The target was the probable chemoreceptor glutamine deamidase CheD from Rheinheimera: MTHSAPVKVLMPGDYQFSVQPLRIQTLLGSCVAMVFWHPKKRIGGMCHYVLPTRKSNADNDARYADEFMRILLKEIEKHGTKPREYQVRLFGAANMFRQLKTTCADTGPDRNQSTELCHSCVNVSCRNRIAAINESRKYGFTVVEADLGGTVYRYVDFMVGTGTTLVRKAQLAALL

The starting design was a 75-residue minibinder with four helices: DKEELSKDLKKLIKKFEKGEKFSKKDLKSAKKIVKYVKKVFPEYMEEKVSMFKKSGISLKFEDAKSAFAFIIFII

This is the structural model for those sequences.
């Protein structure tokens, strides 16, 4: 008897795709994890992106949401799959500093679906939340779960072999 | 080594959630994680430090709460 399935922990800017059983874990503050799962082929992965986009247009870099989506499209094409065949789950984008002015939707009841931009909001977490929703929908992925925003940090544990995603949340305020 | 840093982060998370005290070795591990993010993503780190200063919260790796809060903030 050997130990459980292998474990890969993602740092900011990492991603992992697997065609074999694998546990993929990450810790999230203001960054976002996107979990993508193909239920028929039982393949998939996770990313940990840091910012929505940049002005640079050199190489595709998983630190940026829009660039990761291009990486992902190439990856799933290698496996003969299409975006609509994947179930996507979105986590993260915590708003750590409650004393900062925020009038945007990142604390509201629609924060997991709304892409309405707050004119006065420059919060990275709000921009990351909106990017997660927009980028996943833009290419026809099916978002089946989103748990974004708030003042919680999140620990995500994704099992590629079963498609199971476990999320633990704790209050960020307890750290301040 | 990224794999070692990932193990260090996992240990820090477990210790904090259990209410255990951070040792000098744990604080060294926290500093290494921060240095790693700064090395691979310097513009991002500059923005995060600026936001942290505007909050009025002093960043010192003198206690577990401060070090862990900053790690959570940058990831």
């Amino acid at each position: 008897m050997t130990h459980s399935a292998p474990v890969k922990v993602l740092m900011p800017g990492d991603y992992q795709f697997s065609v074999q059983p694998l546990r993929i874990q990450t810790l999230l503050g203001s960054c976002v994890a996107m979990v993508f799962w193909h239920p028929k082929k039982r393949i998939g992965g996770m990313c940990h992106y840091v910012l929505p986009t940049r002005k640079s247009n050199a190489d595709n870099d998983a630190r940026y949401a829009d660039e990761f989506m291009r990486i992902l499209l190439k990856e799933i094409e290698k496996h003969g799959t299409k975006p609509r065949e994947y179930q996507v789950r979105l986590f993260g984008a915590a708003n750590m500093f409650r004393q900062l002015k925020t009038t945007c939707a990142d604390t509201g009841p629609d924060r997991n679906q709304s892409t309405e931009l707050c004119h006065s909001c420059v919060n990275v977490s709000c921009r990351n939340r909106i990017a997660a929703i927009n980028e996943s929908r833009k290419y026809g992925f099916t978002v089946v779960e989103a748990d974004l925003g708030g003042t919680v940090y999140r620990y995500v544990d994704f099992m590629v072999g079963t498609g199971t995603t476990l999320v633990r949340k704790a209050q960020l305020a307890a750290l301040l | 080594d990224k794999e070692e840093l990932s193990k260090d982060l996992k240990k820090l998370i477990k210790k904090f959630e259990k209410g255990e005290k951070f040792s000098k070795k744990d604080l060294k591990s926290a500093k290494k994680i921060v240095k790693y993010v700064k090395k691979v993503f310097p513009e991002y780190m500059e923005e995060k430090v600026s936001m942290f200063k505007k909050s009025g919260i002093s960043l010192k790796f003198e206690d577990a709460k401060s070090a862990f809060a900053f790690i959570i903030f940058i990831i």

The site took in the target's strands bearing V9, L27 and Y155, loops bearing M11, P12, R63 and F97, and helical residues such as L175. The binder's helix 1 lay along the strands, its helices 2 and 3 reached the loops, and helix 4 met L175. All structures and outcomes here were computed, and none was measured in a laboratory.

The first round tried V37L in helix 2, and predicted binding was essentially unchanged. The valine had made no steady target contact, whereas the leucine reached the target's P12. Other contacts shifted both ways, and the starting design remained the running best.

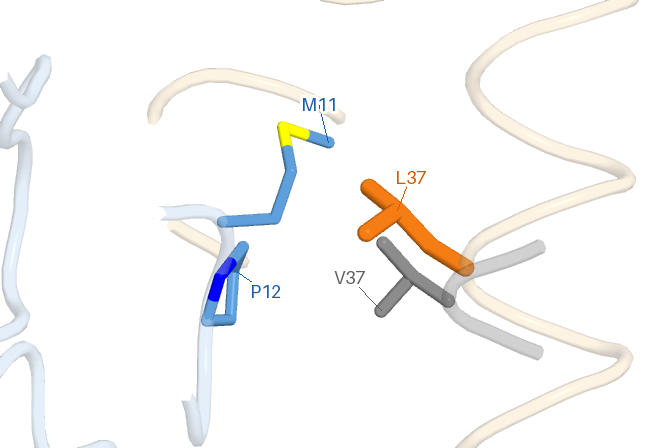
V37L beside target M11 and P12, with the old side chain gray, the new one orange and target residues blue. In every panel, a dashed line is a polar contact in that particular model; the discussion ignores those that don't recur across predictions.

S6K with F41D was predicted to bind more loosely than the running best. The binder's K6 left the target's V9 for M11 and a salt bridge with D14, both of which binder K2 lost. In the loop after helix 2, D41 paired with target R63 and hydrogen-bonded to Y64, giving up the phenylalanine's contact with V50 and L51. The pose shifted, and neither substitution could be blamed alone.

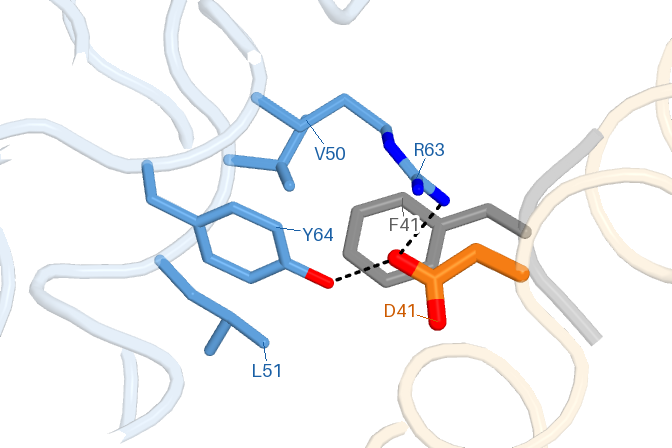
F41D with target V50, L51, R63 and Y64.

With K10E and L59I, modelled binding suffered. The lysine in helix 1 had hydrogen-bonded to the target's Q25, while the glutamate lay against V7 and V9, plausibly poor company for a charge. Neither residue at binder position 59 made steady target contact.

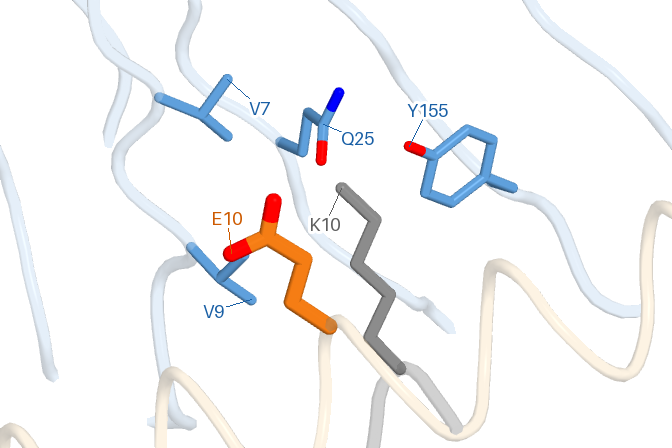
K10E with target V7, V9, Q25 and Y155.

Between the running best and the Y44L, K65L variant, the prediction favored the running best by far. The tyrosine in helix 3 had covered the target's V50 and L51, while the lysine in helix 4 only grazed A174 and L175. The variant could not be placed reliably, so loss of the broad ring was only a plausible cause.

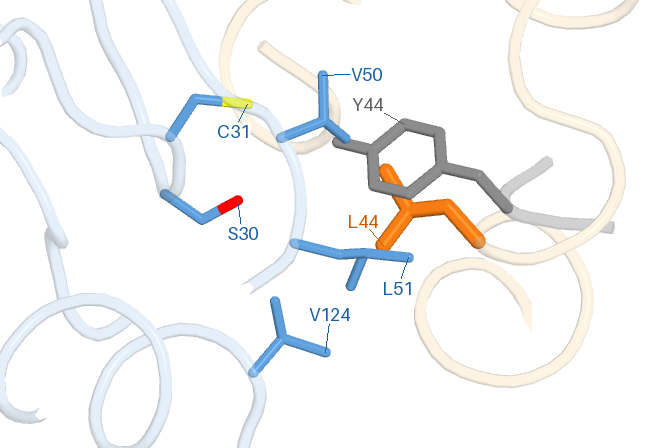
Y44L with target S30, C31, V50, L51 and V124.

After Y36H, predicted binding stayed about the same. The tyrosine in helix 2 had rested on the target's M11, which histidine scarcely reached. The binder's L9 moved against M11, perhaps compensating, and the substitution was not kept.

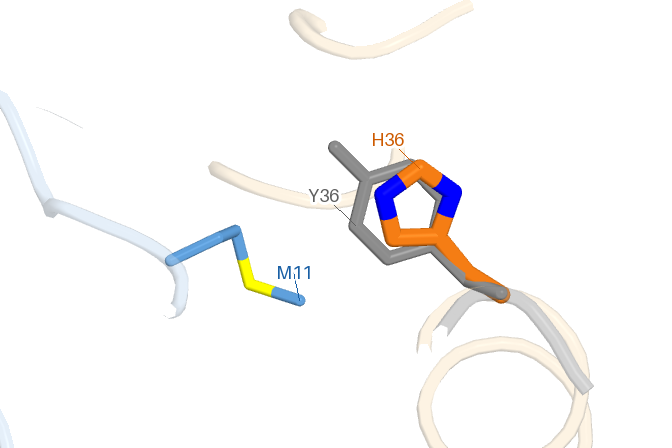
Y36H with target M11.

L9V with Y36F was predicted to bind far more loosely, with no dependable binding position. The binder's L9, in helix 1, had only brushed the target's M11 and L27, and phenylalanine retained the ring that had met M11. Those contacts did not explain so large a loss.

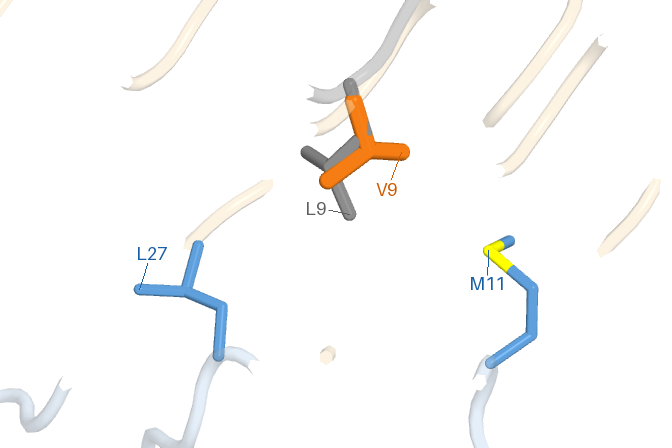
L9V with target M11 and L27, the variant laid onto the earlier design's pose.

Under A69H and I75V, computed binding suffered severely, and the pose became uncertain. The alanine in helix 4 had touched the target's L175. The terminal isoleucine had lain against P12 and L27, its backbone hydrogen-bonded to H48. Crowding at the first position or a shortened nonpolar anchor at the second could have been responsible.

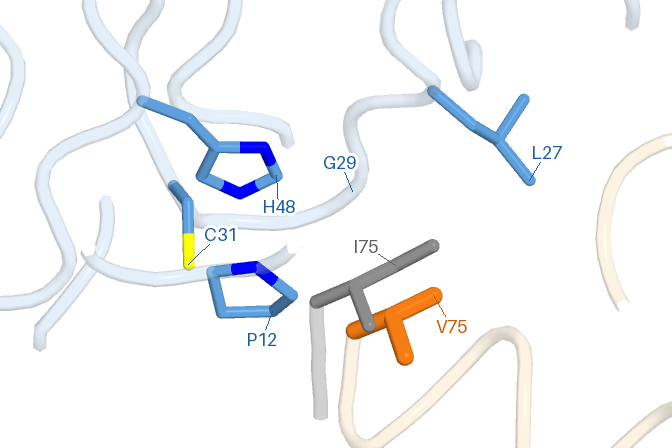
I75V with target P12, L27, G29, C31 and H48, the variant laid onto the earlier design's pose.

Set against a Y36V, F68I variant, the running best was by far the better predicted binder. The binder lost the rings that had met the target's M11 and L175, and no trustworthy complex emerged. Valine and isoleucine have less reach and suit helices less well, and either effect may have mattered.

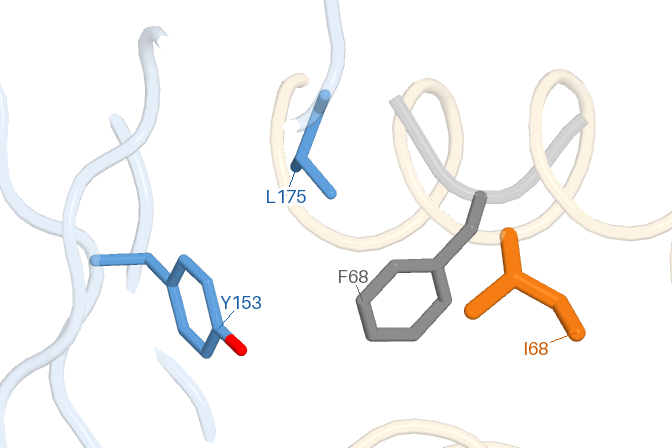
F68I with target Y153 and L175, the variant laid onto the earlier design's pose.

Predicted binding improved after K10F and I57L, and both were carried forward. In place of the lysine's hydrogen bond to target Q25, the phenylalanine spread across V9, Q25 and Y155, a largely nonpolar strand surface suited to a ring. The binder's L57 kept the isoleucine's contacts with target F97 and L176. That pointed to F10, although the two were not separated.

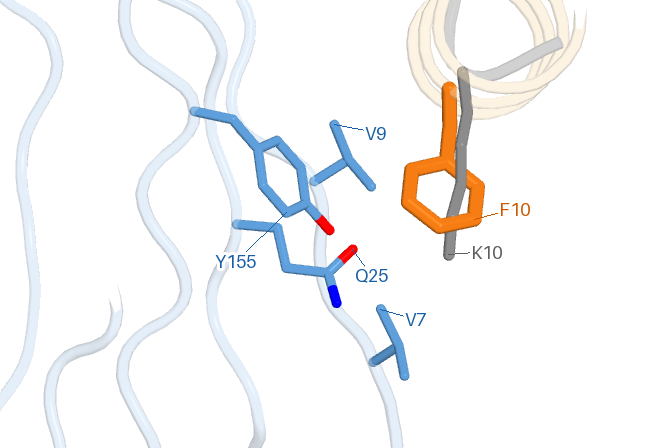
K10F with target V7, V9, Q25 and Y155.

F61L was predicted to bind more tightly than the running best, and was kept. Neither side chain at this loop position touched the target steadily, so contacts offered no explanation. The effect may have lain within the binder's own fold.

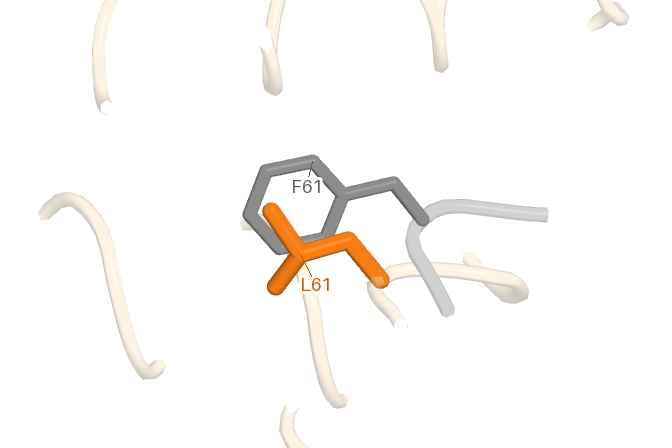
F61L, with no target residue close enough to be drawn.

With S6A and A69K, modelled binding was about the same, and neither was adopted. The binder's A6 met target V9 and M11 as serine had, suggesting that the hydroxyl was dispensable. Its K69 lay against target L175 where alanine had by then been touching L176.

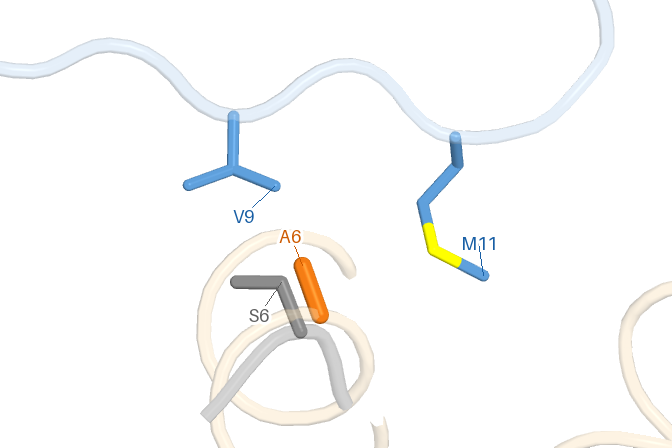
S6A with target V9 and M11.

Between the running best and an S55A, A69K variant, the prediction favored neither, so the running best stood. In helix 3, A55 lost the serine's contact with target F97 and only skimmed L100. Binder K69 lay along target L175 and L176 and hydrogen-bonded to the L175 backbone, but K65 lost L176, possibly an even trade.

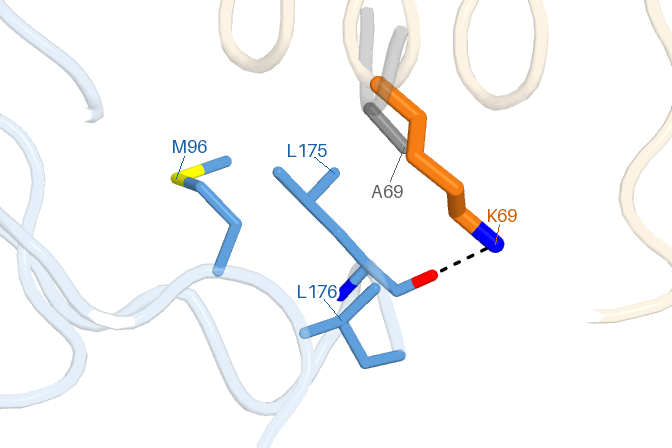
A69K with target M96, L175 and L176.

After F10H and F52R, predicted binding fell sharply. The histidine kept target V9 and hydrogen-bonded to Q25 but lost Y155, while the arginine in helix 3 all but abandoned target F97. The pose shifted, and binder E17 lost its bonds to target Y153 and R168. Polar groups probably served these patches less well than phenyl rings.

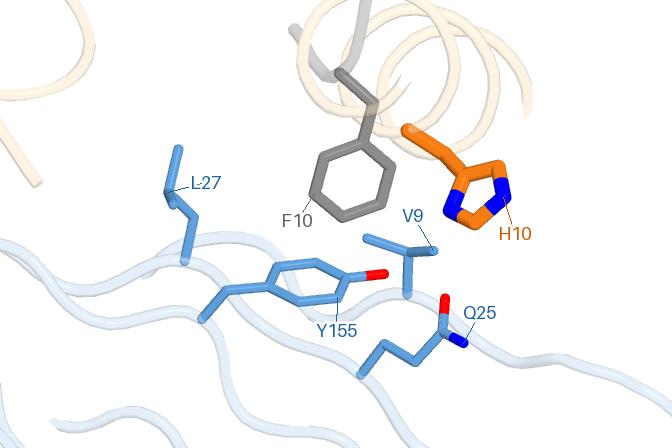
F10H with target V9, Q25, L27 and Y155.

F41D with S55A was predicted to bind far more tightly, and became the running best. Where phenylalanine had lain on target V50 and R63, D41 rested against Y64 and hydrogen-bonded to it. The binder's A55 kept target F97 and added L100, nonpolar neighbors suited to a methyl group. Binder Y36 also gained a hydrogen bond to the target's P12 backbone. Each substitution had appeared earlier without benefit, so the gain seemed to depend on their pairing or on the surrounding sequence.

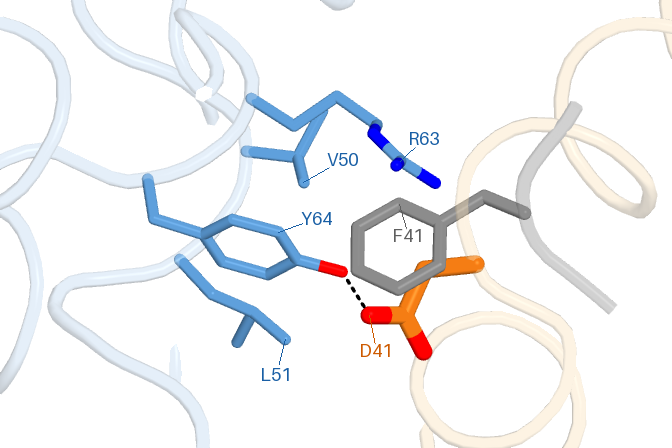
F41D with target V50, L51, R63 and Y64.

With V40L and K48M, computed binding improved, and both were retained. The longer L40, in helix 2, exchanged target V50 for P12 while keeping its side-chain contact and backbone hydrogen bond with R63. In helix 3, M48 traded the lysine's hydrogen bond to target S30 for contact with V124, and binder M51 reached target N123. Better nonpolar fit at either position could account for the gain.

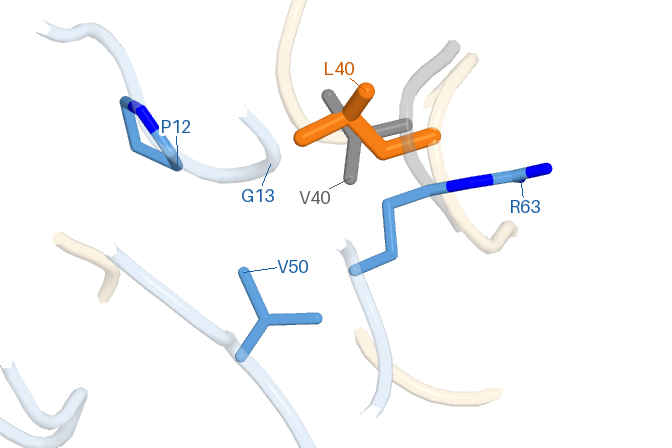
V40L with target P12, G13, V50 and R63.

Of the running best and an F52Y, A55S variant, neither was the better predicted binder, and the running best stayed. The tyrosine met target F97 as phenylalanine had. The serine also kept F97 but lost the alanine's contacts with Q99 and L100, which were apparently not decisive here.

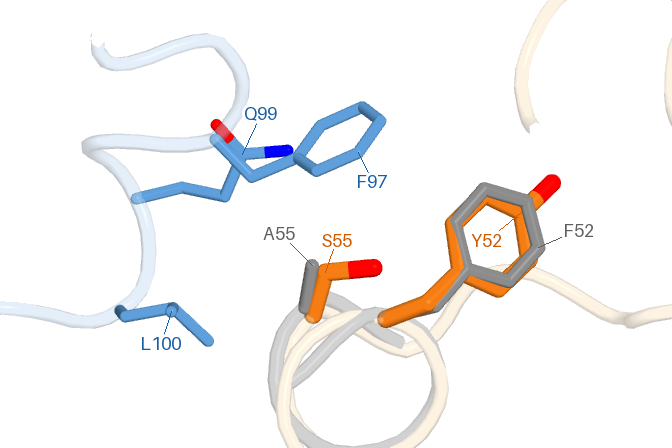
F52Y and A55S with target F97, Q99 and L100.

After L9D and I74G, predicted binding dropped steeply, and the binder took a different pose. Its L9 had rested on the target's L27, whereas aspartate found no steady partner. In helix 4, isoleucine and glycine alike only brushed target C31, with glycine also near H48. A charge at a nonpolar contact or a loosened helix could each have dislodged the binder.

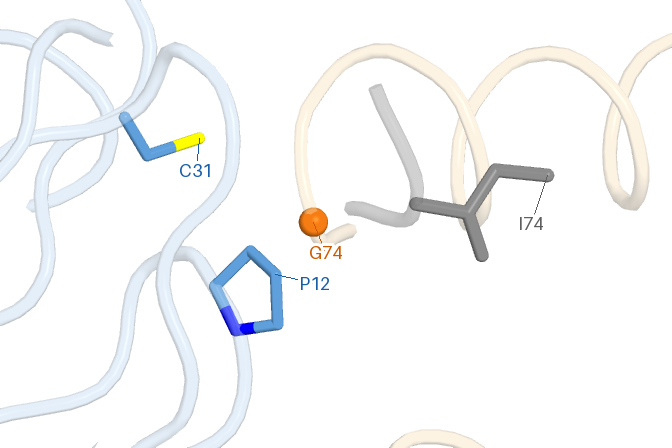
I74G with target P12 and C31, the old binder laid onto the new pose.

The best design overall carried K10F, V40L, F41D, K48M, S55A, I57L and F61L, and was predicted to bind far better than the start, with a confidently modelled interface: DKEELSKDLFKLIKKFEKGEKFSKKDLKSAKKIVKYVKKLDPEYMEEMVSMFKKAGLSLKLEDAKSAFAFIIFII

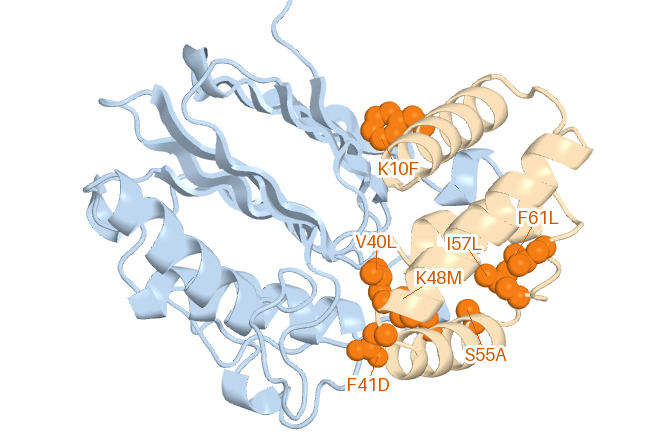
The final complex, with the target pale blue, the binder pale orange and side chains that differ from the start as orange spheres.

The predictions favored broad nonpolar coverage of this target. On its strands, that meant phenylalanine at binder position 10 over V9, Q25 and Y155, with binder L9, I13 and I75 against L27. Around the target's F97, it meant an aromatic ring at 52 and a small residue at 55. The binder's L40 met target P12, its Y44 and M48 met V124, and its F68, I72 and F73 covered the surface from M96 to L175. Leucine was preferred at 61, away from the interface.

Polar links completed the favored design: binder K2 to target D14, E17 to R168, E47 to R127, D41 to Y64, and the backbone of I75 to G29, C31 and H48. The value of D41 depended on context, and extra contacts from L37 or K69 brought no predicted gain. The predictions argued against acidic residues at 9 or 10, histidine at 10 together with arginine at 52, and smaller side chains at 9, 44, 68, 74 or 75, although each of these warnings came from paired substitutions.